# Minibinder mutants against a Bacteroidales HD domain-containing protein

A tyrosine stood out in the binding site of the target, an HD domain-containing protein from Bacteroidales: in the starting model it met both aromatic and acidic side chains of a 65-residue minibinder. The site also held a hydrophobic patch, a proline-bearing loop and several basic residues. All structures and binding outcomes here were computed, with no experimental measurements behind them.

Target sequence: MTTDYQAIIDKYYPASGDNPLMREIYMKHACQVADMAVALNEAARLGLDADMVRGAAMLHDIGICRTKAPGIHCLGEEPYIRHGIIGAGMLREEGAPEEWARVAETHTGTGLTAEDIVQQQLPLPECDYMPESILEKLVCYADKFYSKSGAMEKRTVAKARAALARHGGDSLMRFDAMHRMFGYV

Starting binder sequence: MKIVDTSKEVLSSLSEEELIKVFEALYKKDPYVLWYMDDNDGSPSSAEFLADYFENIDSKTIEVN

Co-folded model of the target and the binder:
């Protein structure tokens, strides 16, 4: 368990690069999600390897640099919603654990179904991107409490639930199942 | 139907009810806005969020019914 997630981050978000604001936002959000995921792993006694949890969380958004989201200084060309699958591809190319690539590609909302993609005409391949493992669900859940803009303050459970309720379908139900599994710290 | 300029200046002049109508028109065309809103601490009545999103998709106007 020696994959250096920070080396991967530094490759795509260099400290001395042209885009320090993108790196600043990335690192803050990644650290917030990682700290919560590690704390939940301990508090709920999930028994996951802490380094696996932290690495998965630190890298879950690695693909945002390839996407267009000017408000968070991401100046790539890809639609923002593709950052999960793009990030997973980047991690596989780096030889990172497949578990980390899976976390990256399944963390949007509380998962995306092929039906969601077709009905909403999302620019993603038509397949399921659902968190399945405990690690995948844990990072997906922790991610729901932190945004990449605004005050970047931790959300309450009520605020996270309200955001997911706006999506309709099963999004809120899946969040509530994760909340029962993991709690809140 | 009404054509709304999506600049921050125009959107900031709208009432909460008008901003929600702009959001609803946007959502009908582009459900992706909800996914963007989740990551960007937005709301349906935030002029700043809506202006940012319209800039992201390079859209200068929106048609509101």
């Amino acid at each position: 368990m020696t994959t250096d997630y920070q080396a991967i981050i530094d490759k795509y978000y260099p400290a001395s690069g042209d885009n320090p604001l993108m790196r600043e936002i990335y690192m803050k959000h990644a650290c917030q999600v990682a700290d919560m995921a590690v704390a939940l792993n301990e508090a709920a006694r999930l028994g996951l390897d802490a380094d696996m949890v932290r690495g998965a969380a630190m890298l879950h958004d690695i693909g945002i640099c390839r996407t267009k989201a000017p408000g968070i200084h991401c100046l790539g060309e890809e639609p923002y919603i593709r950052h999960g699958i793009i990030g997973a591809g980047m991690l596989r190319e780096e030889g990172a654990p497949e578990e980390w690539a899976r976390v990256a590609e399944t963390h949007t909302g509380t998962g995306l179904t092929a039906e969601d993609i077709v009905q909403q005409q999302l620019p993603l391949p038509e397949c399921d991107y659902m968190p399945e493992s405990i690690l995948e669900k844990l990072v997906c859940y922790a991610d729901k409490f932190y945004s990449k803009s605004g005050a970047m303050e931790k959300r309450t459970v009520a605020k996270a639930r309200a955001a997911l309720a706006r999506h309709g379908g099963d999004s809120l139900m899946r969040f509530d199942a994760m909340h029962r599994m993991f709690g809140y710290v | 139907m009404k054509i709304v300029d999506t600049s921050k200046e125009v959107l900031s002049s709208l009432s909460e009810e008008e901003l929600i109508k702009v959001f609803e028109a946007l959502y009908k065309k582009d459900p992706y806005v909800l996914w963007y809103m989740d990551d960007n601490d937005g709301s349906p009545s935030s002029a700043e969020f809506l202006a940012d999103y319209f800039e992201n998709i390079d859209s200068k106007t929106i048609e509101v019914n």

Each mutant was made from, and compared with, the parent, meaning the best design up to that point. All mutations were in the binder.

1. Asp38Tyr replaced an aspartate in the binder's third helix that lay against target His167, hydrogen-bonded to it, and made a backbone hydrogen bond to target Arg155. Assessed against the target, the mutant showed a predicted loss in affinity, and the parent was kept. Its binding mode could not be modelled reliably, but a bulky ring may have been a poor substitute for a short hydrogen-bond acceptor beside the histidine.

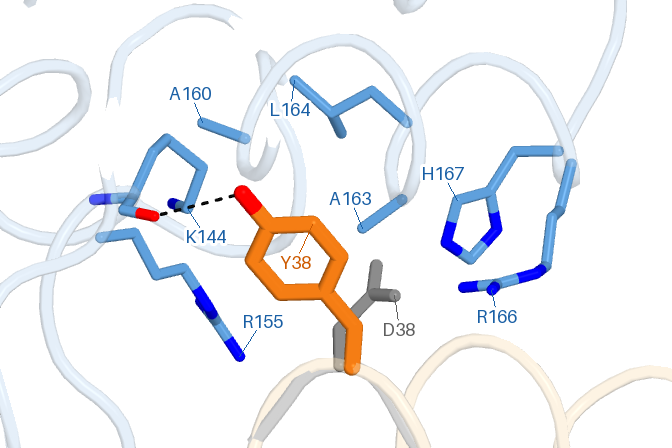
Asp38Tyr, with the old side chain in gray, the new one in orange and target residues, including Arg155, Arg166 and His167, in blue. The close-ups each come from a single predicted structure, whose polar contacts are dashed; some don't hold up in repeat predictions, and the text doesn't count them.

2. Trp35Gly removed a third-helix indole that covered target Ile81, Thr108, Gly109, Leu112 and His167 and hydrogen-bonded to target Gln120. Predicted affinity diminished relative to the parent, so the tryptophan stayed. No dependable complex emerged. Glycine offers neither a packing surface nor a side-chain hydrogen bond, and it tends to destabilize helices, any of which could have contributed.

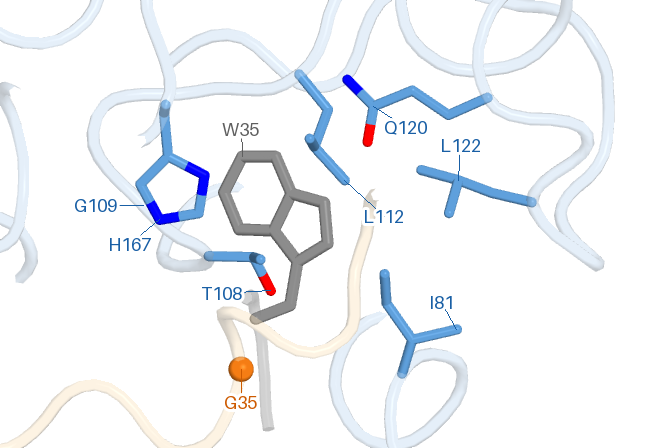
Trp35Gly laid onto the parent's pose, with target Ile81, Thr108, Leu112, Gln120 and His167.

3. Met37Val changed a third-helix methionine that rested on target Arg166. According to the model, the mutation likely weakened binding, and it was dropped. The mutant's placement was uncertain. A flexible methionine can lie along the aliphatic part of an arginine, whereas valine, shorter and less suited to a helix, perhaps could not reach.

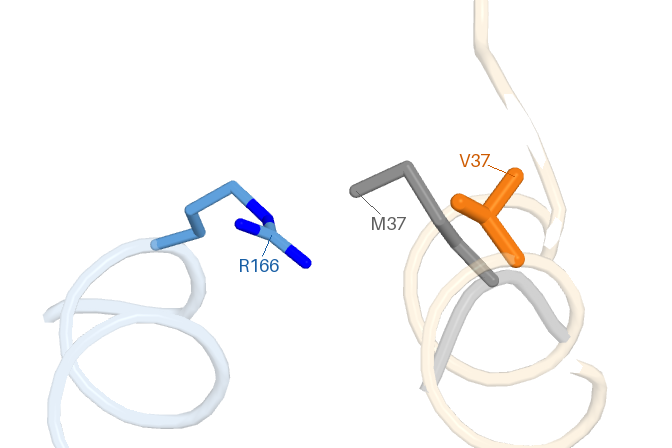
Met37Val beside target Arg166.

4. Leu34Asp put a carboxylate in place of a third-helix leucine that packed against target Arg166 and His167. The mutant's affinity was estimated to be lower than the parent's, and leucine was retained. The model gave no trustworthy arrangement to inspect. Although an acid beside an arginine might seem attractive, the result suggested that nonpolar contact mattered more here.

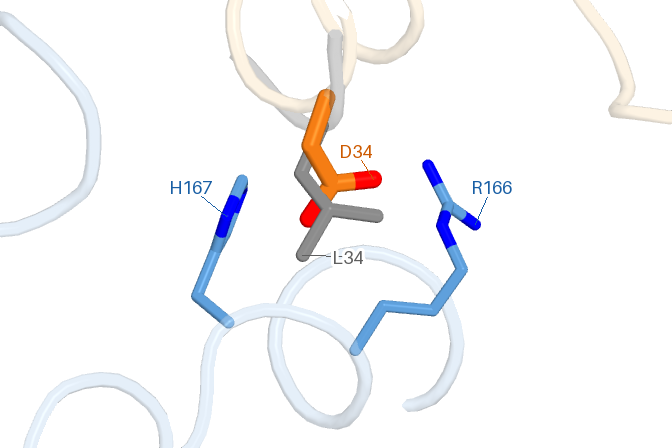
Leu34Asp beside target Arg166 and His167.

5. Tyr36Asp replaced a third-helix ring that lay against target Ala69 and Tyr80, the site's prominent tyrosine. The mutant was predicted to be a far poorer binder than the parent and was set aside. It could not be positioned on the target with confidence. Losing aromatic packing while bringing a charge up to a largely nonpolar surface was a plausible cause.

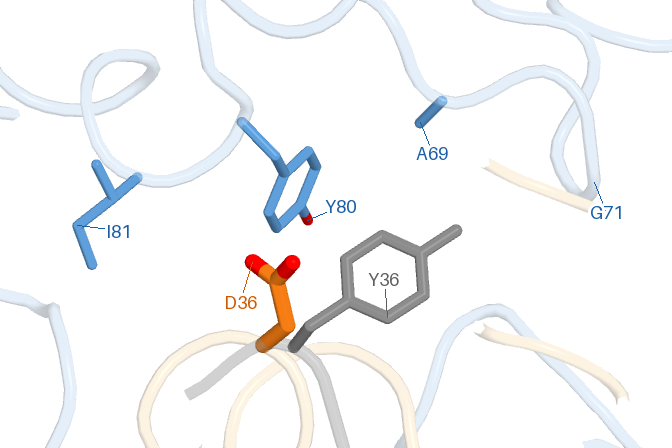
Tyr36Asp with target Ala69, Gly71, Tyr80 and Ile81.

6. Asn56Ser shortened a residue in the binder's fourth helix that sat against target Pro70. With this mutation, the binder was predicted to hold the target far more firmly, and the mutant became the parent. Serine only grazed target Lys68, Ala69 and Pro70, so its own contacts did not explain the gain. A smaller side chain may have let the helix settle more comfortably against this loop.

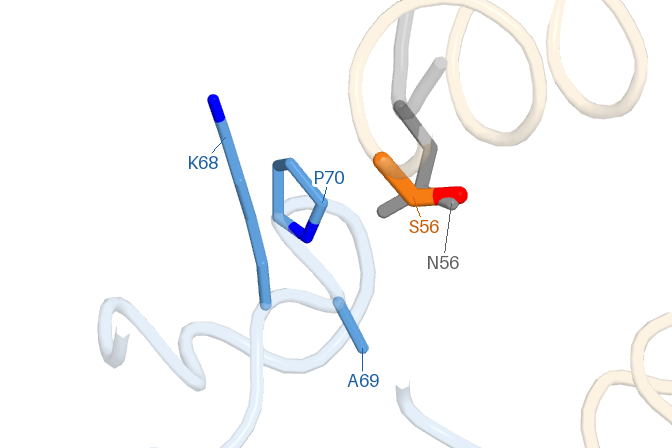
Asn56Ser with target Lys68, Ala69 and Pro70.

7. Trp35His put a smaller ring in place of the indole that spanned the target's Ile81 and Leu112 patch and bonded to its Gln120. Evaluated against the target, the mutant showed essentially no change in predicted affinity and was not adopted. Histidine kept the Gln120 hydrogen bond and the contact with target His167 but gave up the other packing, and binder Asp38 no longer packed against His167. Set beside the glycine result, this suggested that a hydrogen-bonding ring supplied much of what the position needed.

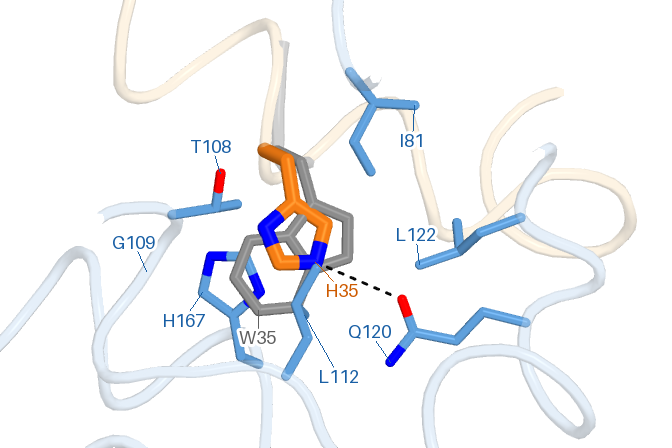
Trp35His with target Ile81, Leu112, Gln120 and His167.

8. Trp35Tyr exchanged the same indole, with its broad packing and its bond to target Gln120, for a phenol. Predicted affinity improved over the parent, and the mutation was carried forward with Asn56Ser. Tyrosine kept the hydrogen bond and lay against target Ile81, Thr108, Leu112, His167 and now Leu122, though not Gly109. Binder Tyr32 lost its packing with Leu122, as did binder Asp38 with His167. The phenol probably combined the polar bond with a better fit to the hydrophobic patch than either indole or imidazole.

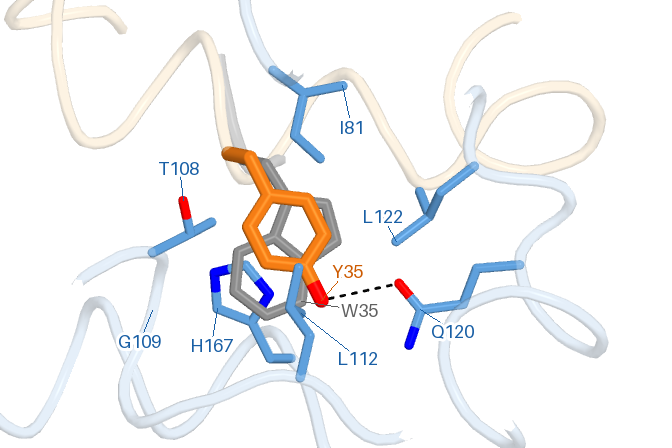
Trp35Tyr with target Ile81, Thr108, Leu112, Gln120, Leu122 and His167.

9. Asp39Asn neutralized a third-helix aspartate that packed against and hydrogen-bonded to target Tyr80. The aspartate also formed a salt bridge and a backbone-to-backbone hydrogen bond with target Lys148, while lying near the like charge of target Asp143. By the model's account, the mutation likely diminished binding, so it was not kept. Asparagine preserved the packing and the backbone bond, but lost the Tyr80 hydrogen bond and traded the salt bridge for a hydrogen bond. Those losses apparently outweighed any relief from repulsion.

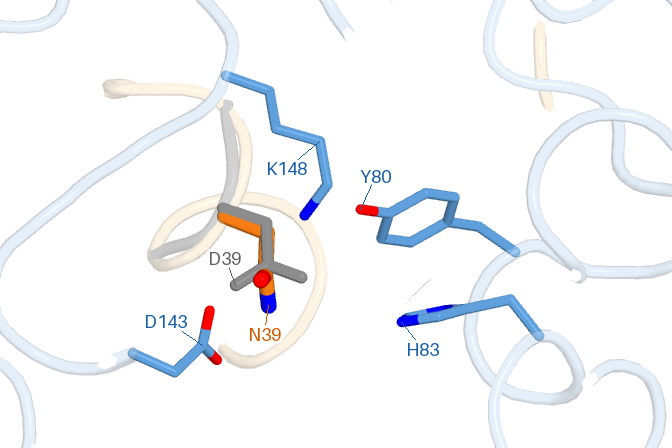
Asp39Asn with target Tyr80, His83, Asp143 and Lys148.

10. Val10Asn altered a first-helix valine that had no consistent contact with the target. Affinity was estimated to be close to that of the parent, which stayed in place. Asparagine made no lasting contact either, as expected for a position away from the interface.

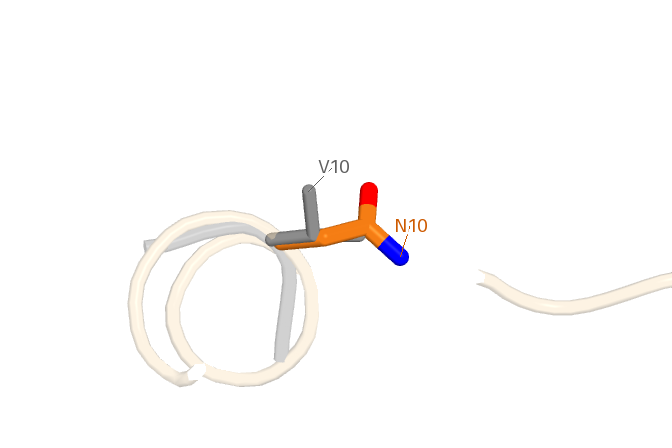
Val10Asn, with no target residue near enough to be drawn.

11. Ser56Tyr placed a large ring where the parent's serine lightly brushed target Lys68 and Pro70. The prediction was for a much poorer binder, and serine was retained. Tyrosine packed against Lys68, and the salt bridge between that lysine and binder Asp58 disappeared. The added bulk probably crowded the loop and displaced a more useful interaction.

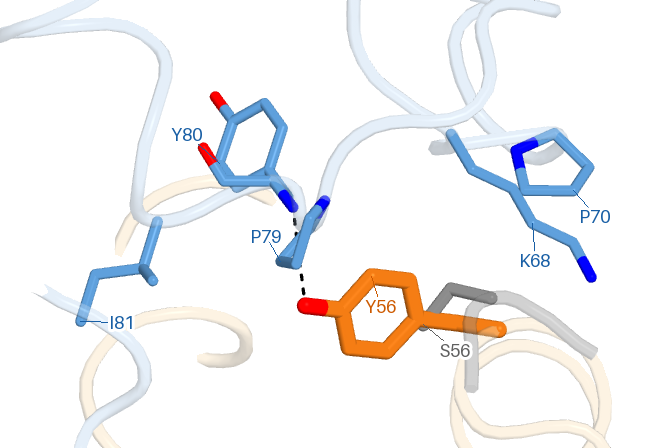
Ser56Tyr with target Lys68, Pro70, Pro79, Tyr80 and Ile81.

12. Ser56Asp introduced an acid at the same serine, at the edge of target Lys68 and Pro70. With it, the binder was computed to hold the target far less firmly, and the parent stood. Aspartate pressed against Pro70, as the original asparagine had. Binder Asp52 lost its hydrogen bond to the target Gly71 backbone, binder Glu55 its packing with Pro70, and binder Asp58 its salt bridge to Lys68. New contacts from binder Tyr32, Tyr35 and Asp41 to target Tyr80, Gln120 and Arg155, respectively, did not compensate. Extra size, perhaps aggravated by another charge in an acidic stretch, seemed to disrupt the fit along the loop.

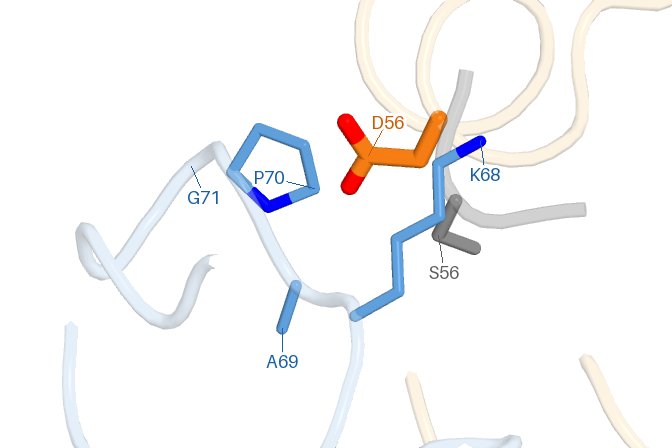
Ser56Asp with target Lys68, Ala69, Pro70 and Gly71.

13. Asp39Glu added a methylene to the acid that linked target Tyr80 and Lys148. Modelled against the target, the mutant showed a large loss in affinity and was discarded. Glutamate made the same set of contacts and remained near target Asp143, so the contacts did not account for the result. Strain from fitting a longer chain into the same space was one possibility.

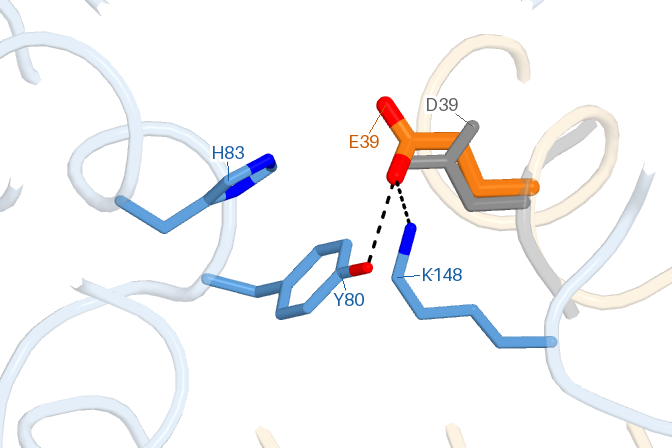
Asp39Glu with target Tyr80, His83 and Lys148.

14. Tyr36Val substituted a small hydrophobic residue for the ring lying on target Ala69 and Tyr80. Predicted affinity fell relative to the parent, and the tyrosine stayed. Valine scarcely reached Tyr80, while binder Asp52 went from hydrogen-bonding to target Gly71 to simply resting against it. Together with the aspartate mutant, this implied that the position needed the reach of a ring, beyond nonpolar character alone.

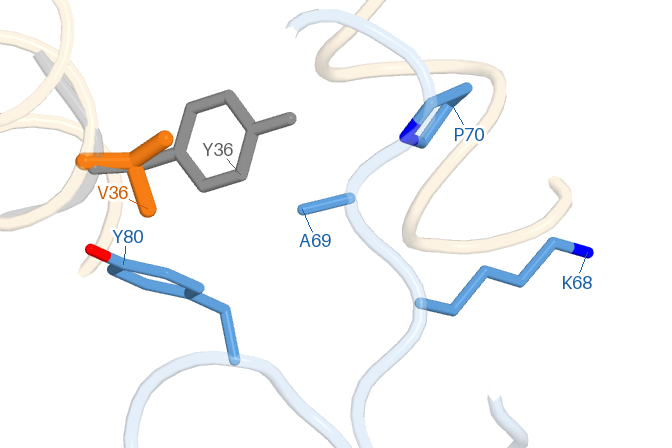
Tyr36Val with target Lys68, Ala69, Pro70 and Tyr80.

15. Tyr32Ala truncated a third-helix tyrosine that, in the parent, hydrogen-bonded to the backbone of target Tyr80 and Ile81 and packed against Ile81. The model indicated that the mutation likely enhanced binding, and the mutant became the parent. Alanine made only glancing contact with target Ile81 and Leu122, while binder Tyr35 gained packing with target Gly109. Removing the ring may have given Tyr35 room to settle, and alanine's preference for helices may also have helped.

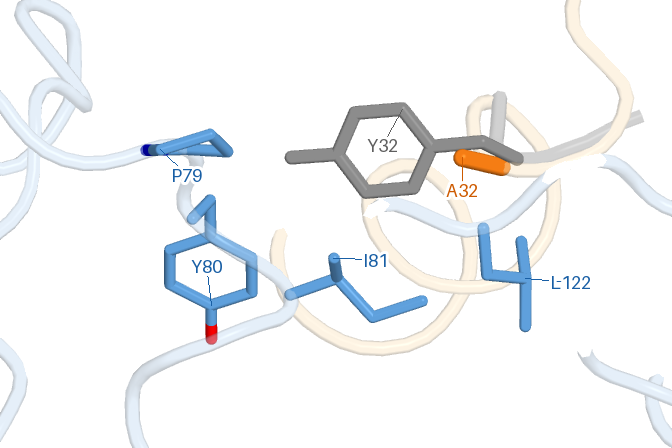
Tyr32Ala with target Pro79, Tyr80, Ile81 and Leu122.

16. Leu34Val shortened the leucine resting on target Arg166 and His167. The mutant's affinity was estimated to be about that of the parent, so leucine was kept. Valine packed only against His167, binder Tyr35 lost its contact with target Gly109, and binder Asn40 lost its backbone hydrogen bond to target Ser149. Given the earlier aspartate result, staying nonpolar appeared to matter more here than exact shape.

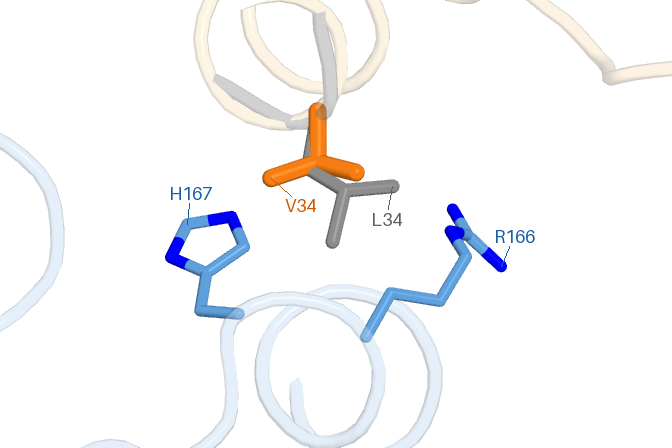
Leu34Val beside target Arg166 and His167.

The best design overall was Tyr32Ala+Trp35Tyr+Asn56Ser. It was predicted to bind far better than the starting design, and its interface was modelled with confidence.

Final binder sequence: MKIVDTSKEVLSSLSEEELIKVFEALYKKDPAVLYYMDDNDGSPSSAEFLADYFESIDSKTIEVN

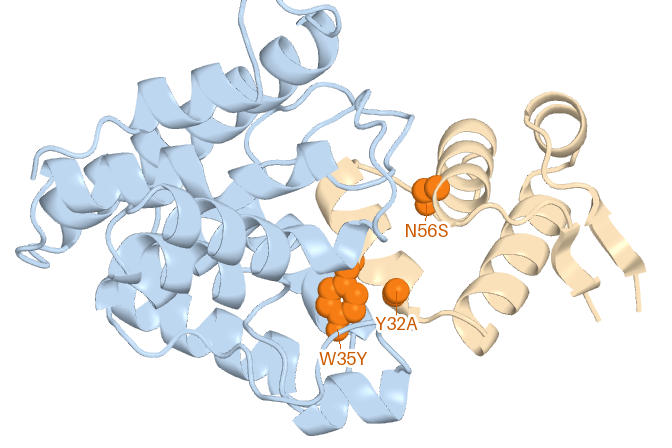
The whole final complex, with the target in pale blue, the binder in pale orange and the side chains changed by Tyr32Ala+Trp35Tyr+Asn56Ser as orange spheres.

The predictions favored an interface carried mainly by the binder's third helix. Position 35 called for a hydrogen-bonding ring, best of all tyrosine, reaching target Gln120 and the patch around Ile81, Leu112 and Leu122. Alongside that tyrosine, alanine served better at binder position 32 than another tyrosine. Binder position 36 favored an aromatic ring against target Ala69 and Tyr80, while target Arg166 and His167 were best met by leucine or valine at 34, methionine at 37 and aspartate at 38. At binder position 39, both the charge and the short length of aspartate appeared to matter for engaging target Tyr80 and Lys148. Binder Pro31, Asn40 and Asp41 contacted target Gln120, Ser149 and Lys159, respectively, but were never varied.

At the target's Pro70 loop, the predictions favored a small serine at binder position 56, with binder Asp52, Glu55 and Asp58 making the contacts to target Gly71, Pro70 and Lys68. They argued against larger residues at 56, loss of the ring at 35 or 36, an acid at 34 or 36, valine at 37, a bulky ring at 38, and even conservative replacements for the aspartate at 39.